A phenylalanine at the very end of the target chain marked one edge of this site, which ran from a looping tail to a patch of strands and loops. The target was a DUF402 domain-containing protein from a Chloroflexota bacterium, possibly just one domain of it, and the binder was a 91-residue helical minibinder. All structures were modelled, and effects on binding were predicted from those models rather than measured.

Target: MSEMVIRKLNVAGEETYRWTGRVLTRTGNSVTVEAIFTRAARLELGYITLEQGDRFIEHFFTDRWFNVYEIHAVGTDALRGWYCNITRPAQISATEVIQVDLALDVWVNVDGTSLVLDEDEFAELALSEAERGAAQNAVAELQRLAAERAWPFIRKTFNAKAPLF

Starting binder: SSPLEEIIAEDKEDAEFLINQLEKALKIVKDKNLLSSVYDKGKKVYDYLMDEYATVKAQAETPKQKQMIKEFGELLKKIKAKLDKIKALIQ

Predicted structure:
């Protein structure tokens, strides 16, 4: 299985963070990777608690102003929800994903309801009118997909009804 | 009902199924090797439902959702108690 380096840049083009992911699928305009949360034993965010070992299924796109991280609990693989970053469209090569983060984020609950994060930070960015519009359209599109339970906001279930004996 | 209520209802049905399976095992299974297998499989389902519980609890907003989650939590306590009984019979 191939690996890719995921590079997060700010609007000034400075790299702020990088990590590696195992490639699960690739299309002409996207790549999906698996990454394991290792930054802390436990991270409490209110709407989600992340634990070390949690499995992230990360979707990156060359033609959309967002990515989507599907988050699964360590051990059980139970779905926790989706974390979506508003970005410029990703640049995807054979070995790297480069994404410019625009501060806005959308959290999606397991039931498809959502909340928009960091609007104040986004408001302070020096973006063109066109980029600001694209970012706002990306939020609206994510919230529409989530409300419709359309891909990638599909809840997969564990078969809990298998007889024990 | 809301989409979260549908998810909680599904989790409660899964919890009720697990309770029924564990109750049957406690009544009829005498072989310790089979009880150990029942425990291992039941524990996996219990752990999954505990993670589901934590998730829906964090995301609940309405009084109805919170009441359903309270009921789900009570089912999980029953499962834990039955798993503990099975574990004691194996040891």
């Amino acid at each position: 299985m191939s690996e890719m380096v995921i590079r997060k840049l700010n609007v000034a083009g400075e790299e702020t963070y990088r990590w590696t992911g195992r490639v699960l699928t690739r299309t002409g305009n996207s790549v999906t990777v698996e990454a394991i949360f290792t930054r802390a034993a436990r991270l409490e965010l209110g709407y989600i608690t992340l634990e070390q070992g949690d499995r992230f299924i990360e979707h990156f796109f060359t033609d959309r102003w967002f990515n989507v991280y599907e988050i699964h609990a360590v051990g059980t693989d139970a779905l926790r929800g989706w974390y979506c970053n508003i970005t410029r469209p990703a640049q995807i090569s054979a070995t790297e994903v480069i994404q410019v983060d625009l501060a806005l984020d959308v959290w999606v609950n397991v039931d498809g309801t959502s909340l928009v994060l960091d609007e104040d930070e986004f408001a302070e960015l020096a973006l063109s009118e066109a980029e600001r519009g694209a970012a706002q359209n990306a939020v609206a599109e994510l919230q529409r997909l989530a409300a419709e339970r359309a891909w990638p906001f599909i809840r997969k279930t564990f078969n809990a009804k298998a007889p024990l004996f | 009902s809301s989409p979260l209520e549908e998810i909680i209802a599904e989790d409660k049905e899964d919890a009720e199924f697990l309770i029924n399976q564990l109750e049957k095992a406690l009544k009829i299974v005498k072989d310790k090797n089979l009880l150990s297998s029942v425990y291992d499989k039941g524990k996996k389902v219990y752990d999954y439902l505990m993670d589901e519980y934590a998730t829906v609890k964090a995301q609940a907003e309405t009084p109805k959702q919170k009441q359903m989650i309270k009921e789900f939590g009570e089912l999980l306590k029953k499962i834990k108690a039955k798993l503990d009984k099975i574990k004691a019979l194996i040891q």

The binder's first two helices faced the site, with several side chains gathered around that phenylalanine, the target's F165. Each candidate made two binder edits to the incumbent, the best design so far.

The first candidate, I7V/G42M, was predicted to bind far worse. I7 had rested against the target's V110, D111 and R155, while G42 only grazed its L164. Valine may have been too short or methionine too bulky, but no reliable complex emerged to distinguish these possibilities.

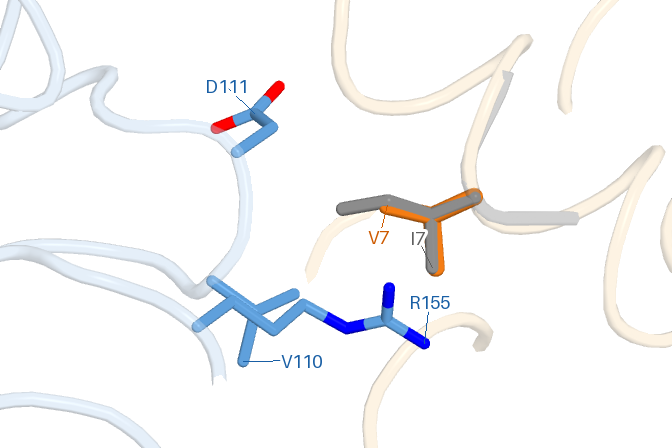
I7V is overlaid on the earlier pose near V110, D111 and R155, with the old side chain gray, the new one orange and target residues blue. Only one of the repeated predictions is pictured each time, with dashes for its possible hydrogen bonds; the text follows the consensus of the predictions, so the two can differ.

With K24I/K41M, predicted binding was essentially unchanged. I24 still met the target's F165 and M41 its L164, suggesting that the lysines had contributed through their carbon chains more than their charges. The starting design remained the incumbent.

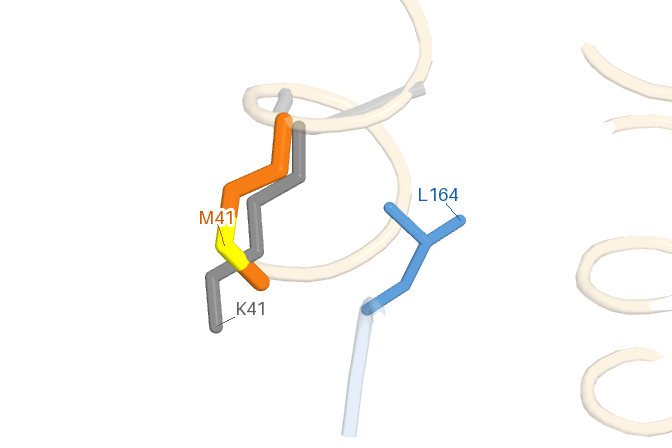
K41M is shown beside the target's L164.

K41F/A58S made a much poorer predicted binder, with no dependable pose. A rigid ring may have fitted badly where flexible lysine or methionine had lain against the target's L164. However, serine also added polarity near the target's G46 and Y47, which A58 had just brushed.

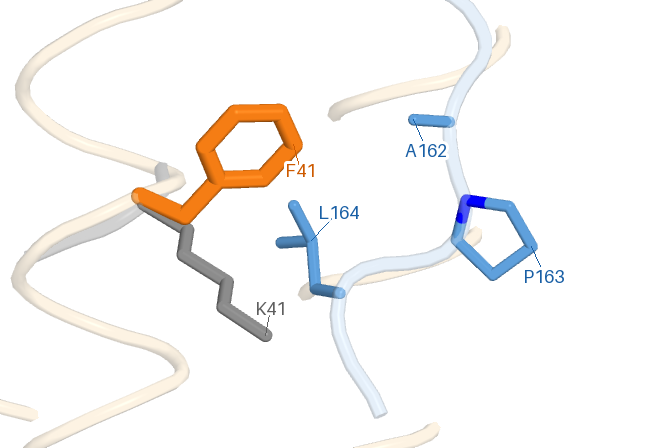
K41F is overlaid on the earlier pose near the target's A162, P163 and L164.

Q21E/L49F was predicted to bind about as well as the incumbent. Glutamate preserved glutamine's packing and backbone hydrogen bond with the target's L164. F49 reached the target's A160, where leucine had made no stable contact, but this brought no net gain.

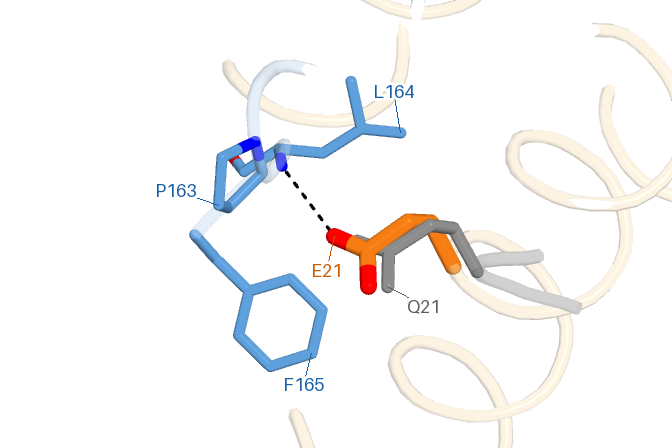
Q21E is shown with the target's P163, L164 and F165.

For P3K/Q59D, predicted binding was far weaker. P3 had touched the target's D111 and R149, and Q59 had hydrogen-bonded to the backbone of its R80 and V110. Aspartate, shorter and unable to donate hydrogen bonds, plausibly suited that spot poorly, though the uncertain pose left the cause open.

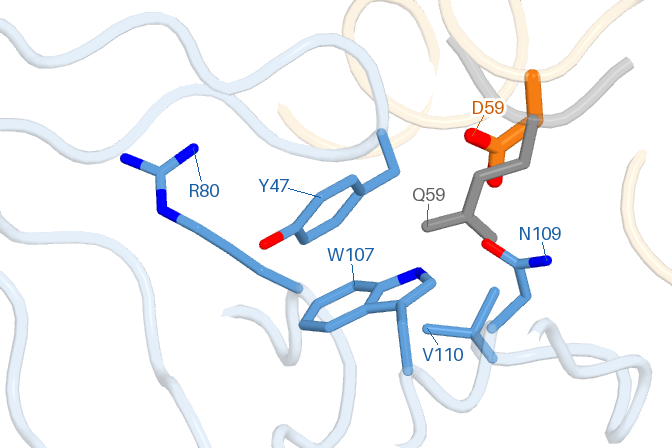
Q59D is shown among the target's Y47, R80, W107, N109 and V110.

D14A/Q59M was predicted to strengthen binding and became the incumbent. Alanine gave up a salt bridge to the target's K161. Methionine traded glutamine's backbone hydrogen bonds for packing against the target's N109, V110 and D111. Nonpolar coverage may have outweighed those polar bonds, although neither edit was tested alone.

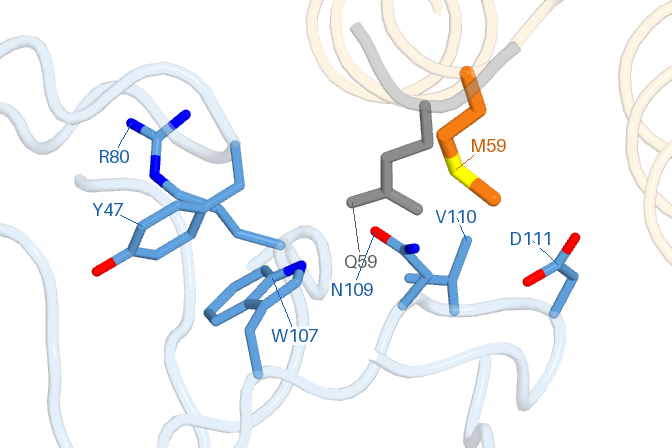
Q59M is shown among the target's Y47, R80, W107, N109, V110 and D111.

A14E/T55V was predicted to weaken binding sharply. E14 lay against the target's A160 and K161 without restoring the salt bridge, and V55 kept threonine's contact with the target's V110. Burying an unpaired charge or removing a hydroxyl could have been costly, but the contacts offered no clear explanation.

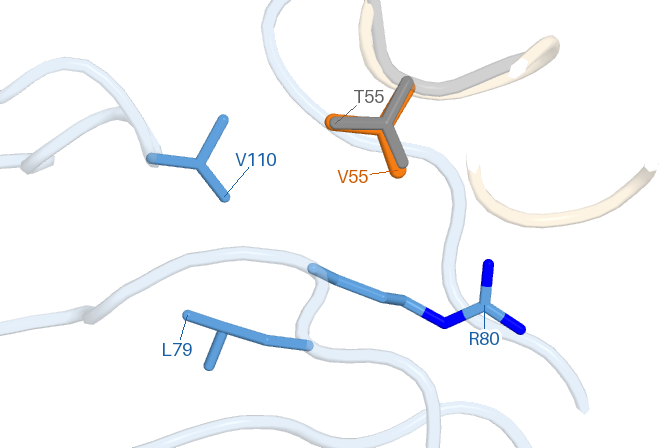
T55V is shown near the target's L79, R80 and V110.

A14L/K24L left predicted binding about level. L14 reached the target's F158, which alanine had not, and L24 stayed on its F165. Elsewhere along the tail, contacts were both gained and lost, perhaps offsetting one another.

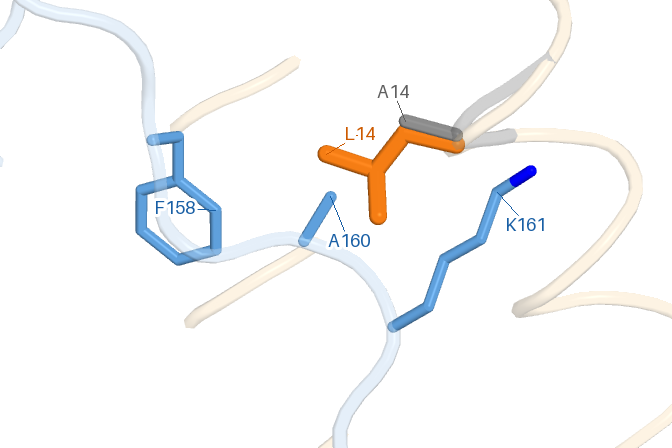
A14L is shown with the target's F158, A160 and K161.

The candidate E13D/K24R was neither a better nor a poorer predicted binder. Both edits conserved charge and contacts: D13 still formed a salt bridge with the target's K161, and R24 still leaned on its F165. The incumbent stayed in place.

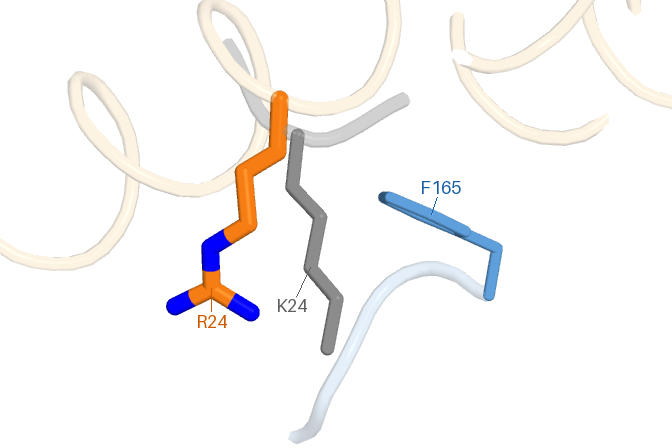
K24R is shown beside the target's F165.

A58M/K77E was predicted to bind better, and both edits were carried forward. Where alanine had lacked a lasting contact, M58 reached the target's Y47 and I48, a hydrophobic pair well suited to methionine. Position 77, on the binder's third helix, had no persistent target contact before or after. M58 was thus the likelier contributor, though a charge or folding effect from E77 remained possible.

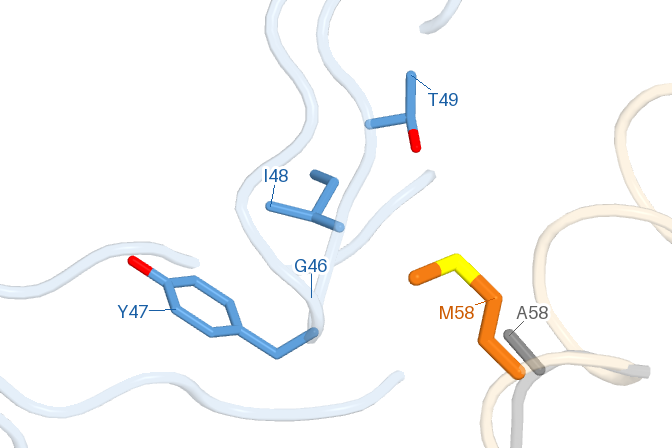
A58M is shown with the target's G46, Y47, I48 and T49.

Predicted binding for V45I/T55M was much weaker. Although larger than valine, I45 only skimmed the target's F158 and A160, while M55 met just V110, as threonine had. The binder's D51 also lost its packing against the target's A73 and T76, suggesting that extra bulk had disturbed the seating of helix 2.

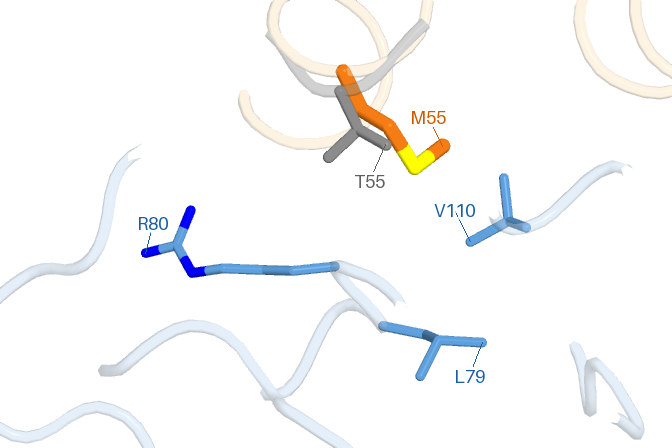
T55M is shown near the target's L79, R80 and V110.

E52Q/T55N was a poorer predicted binder. Neutral Q52 lost the salt bridge to the target's R155, and N55 left the target's V110 to hydrogen-bond with the R80 backbone. Either loss might have mattered, since every candidate that replaced T55 fared worse, always alongside another edit.

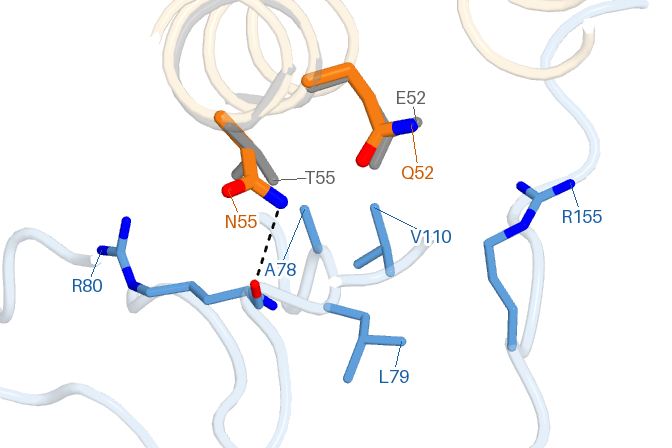
T55N and E52Q are shown with the target's A78, L79, R80, V110 and R155.

I7M/M58E was predicted to bind far worse. M7 retained isoleucine's partners, but E58 lost the target's Y47 and I48 and scarcely reached G46. A carboxylate probably suited that hydrophobic patch badly, although an altered fit at position 7 could also have contributed.

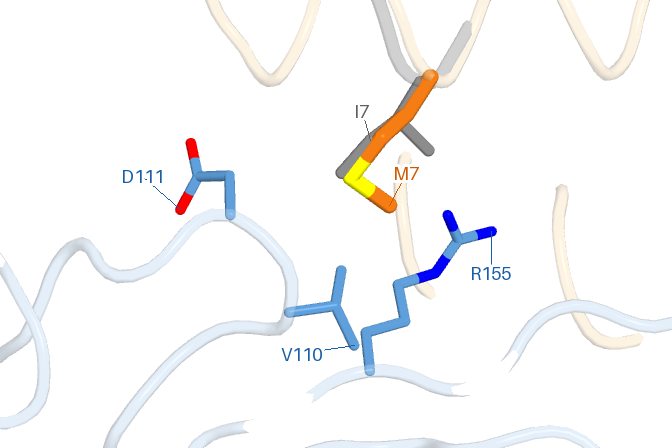
I7M is shown with the target's V110, D111 and R155.

Q21F/A25K was predicted to weaken binding. F21 still touched the target's L164 but could not hydrogen-bond to its backbone as glutamine and glutamate had, and K25 lost alanine's contact with F165. The binder's E13 also lost its salt bridge, consistent with a shifted target tail.

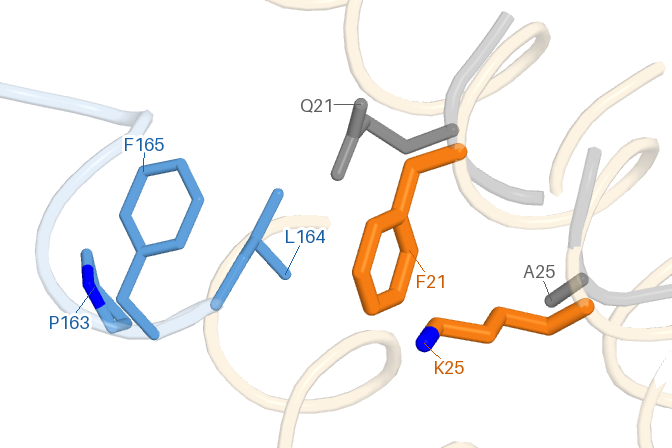
Q21F and A25K are shown with the target's P163, L164 and F165.

With F17A/D51E, predicted binding was weaker. F17 had covered the target's K161, A162 and P163, whereas alanine hardly reached K161. E51 exchanged aspartate's hydrogen bond to the target's T76 for a salt bridge with R80, which apparently did not make up for the losses.

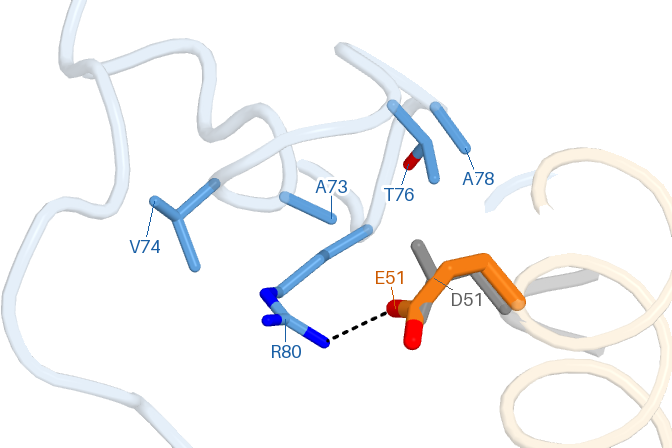
D51E is shown with the target's A73, V74, T76, A78 and R80.

L22Y/D51S was also predicted to bind worse. Y22 pressed more closely on the target's L164 than leucine had. S51 kept the hydrogen bond to the target's T76 but lost A73, and the binder's V45 slipped off F158. Tyrosine's bulk or the loss of aspartate may have loosened the fit.

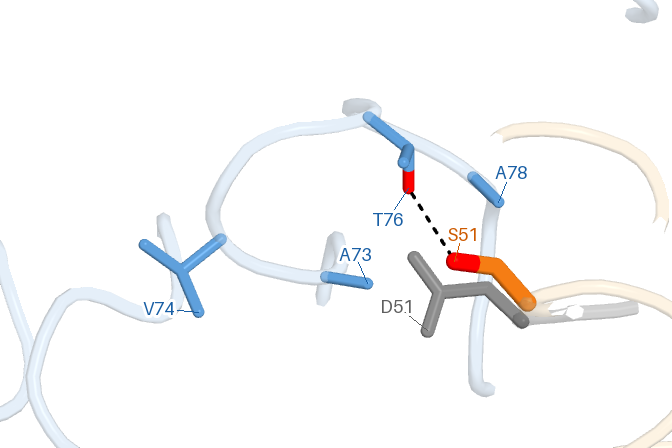
D51S is shown with the target's A73, V74, T76 and A78.

The best design overall carried D14A/A58M/Q59M/K77E. It was predicted to bind far better than the start, with a confidently modelled interface.

Final binder: SSPLEEIIAEDKEAAEFLINQLEKALKIVKDKNLLSSVYDKGKKVYDYLMDEYATVKMMAETPKQKQMIKEFGELLEKIKAKLDKIKALIQ

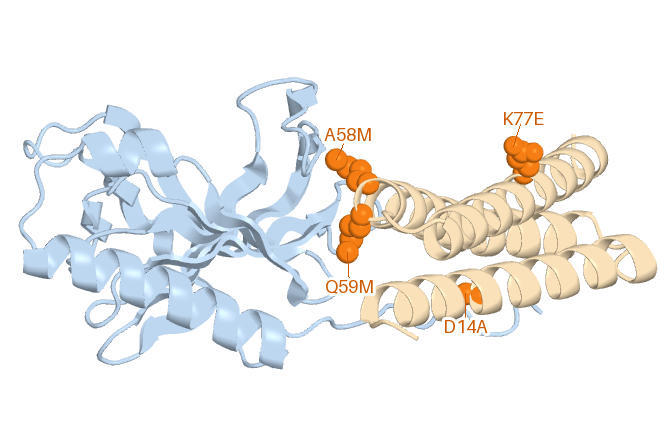
The final complex is shown with the target pale blue, the binder pale orange and the side chains that differ from the start as orange spheres.

The predictions favored long, nonpolar side chains at binder positions 58 and 59, with methionines covering the target's Y47 and I48 and its N109 to D111. Along the target's tail, they favored an aromatic ring at binder position 17, a hydrogen-bonding side chain at 21, a small residue at 25 and valine at 45. Binder residues I28, V29, V38 and Y48 added packing but went untested. Position 24 tolerated varied carbon-rich side chains, and position 14 accepted alanine or leucine.

The preferred designs also kept I7 and T55 against the target's V110, D51 bonded to its T76, and acids at 10, 13 and 52 paired with its R155 and K161. Because edits came in pairs, each individual preference remained an inference. On that evidence, the predictions argued against acids at 58 or 59, added bulk at 42 or 45, a ring at 41, and replacing I7 or T55.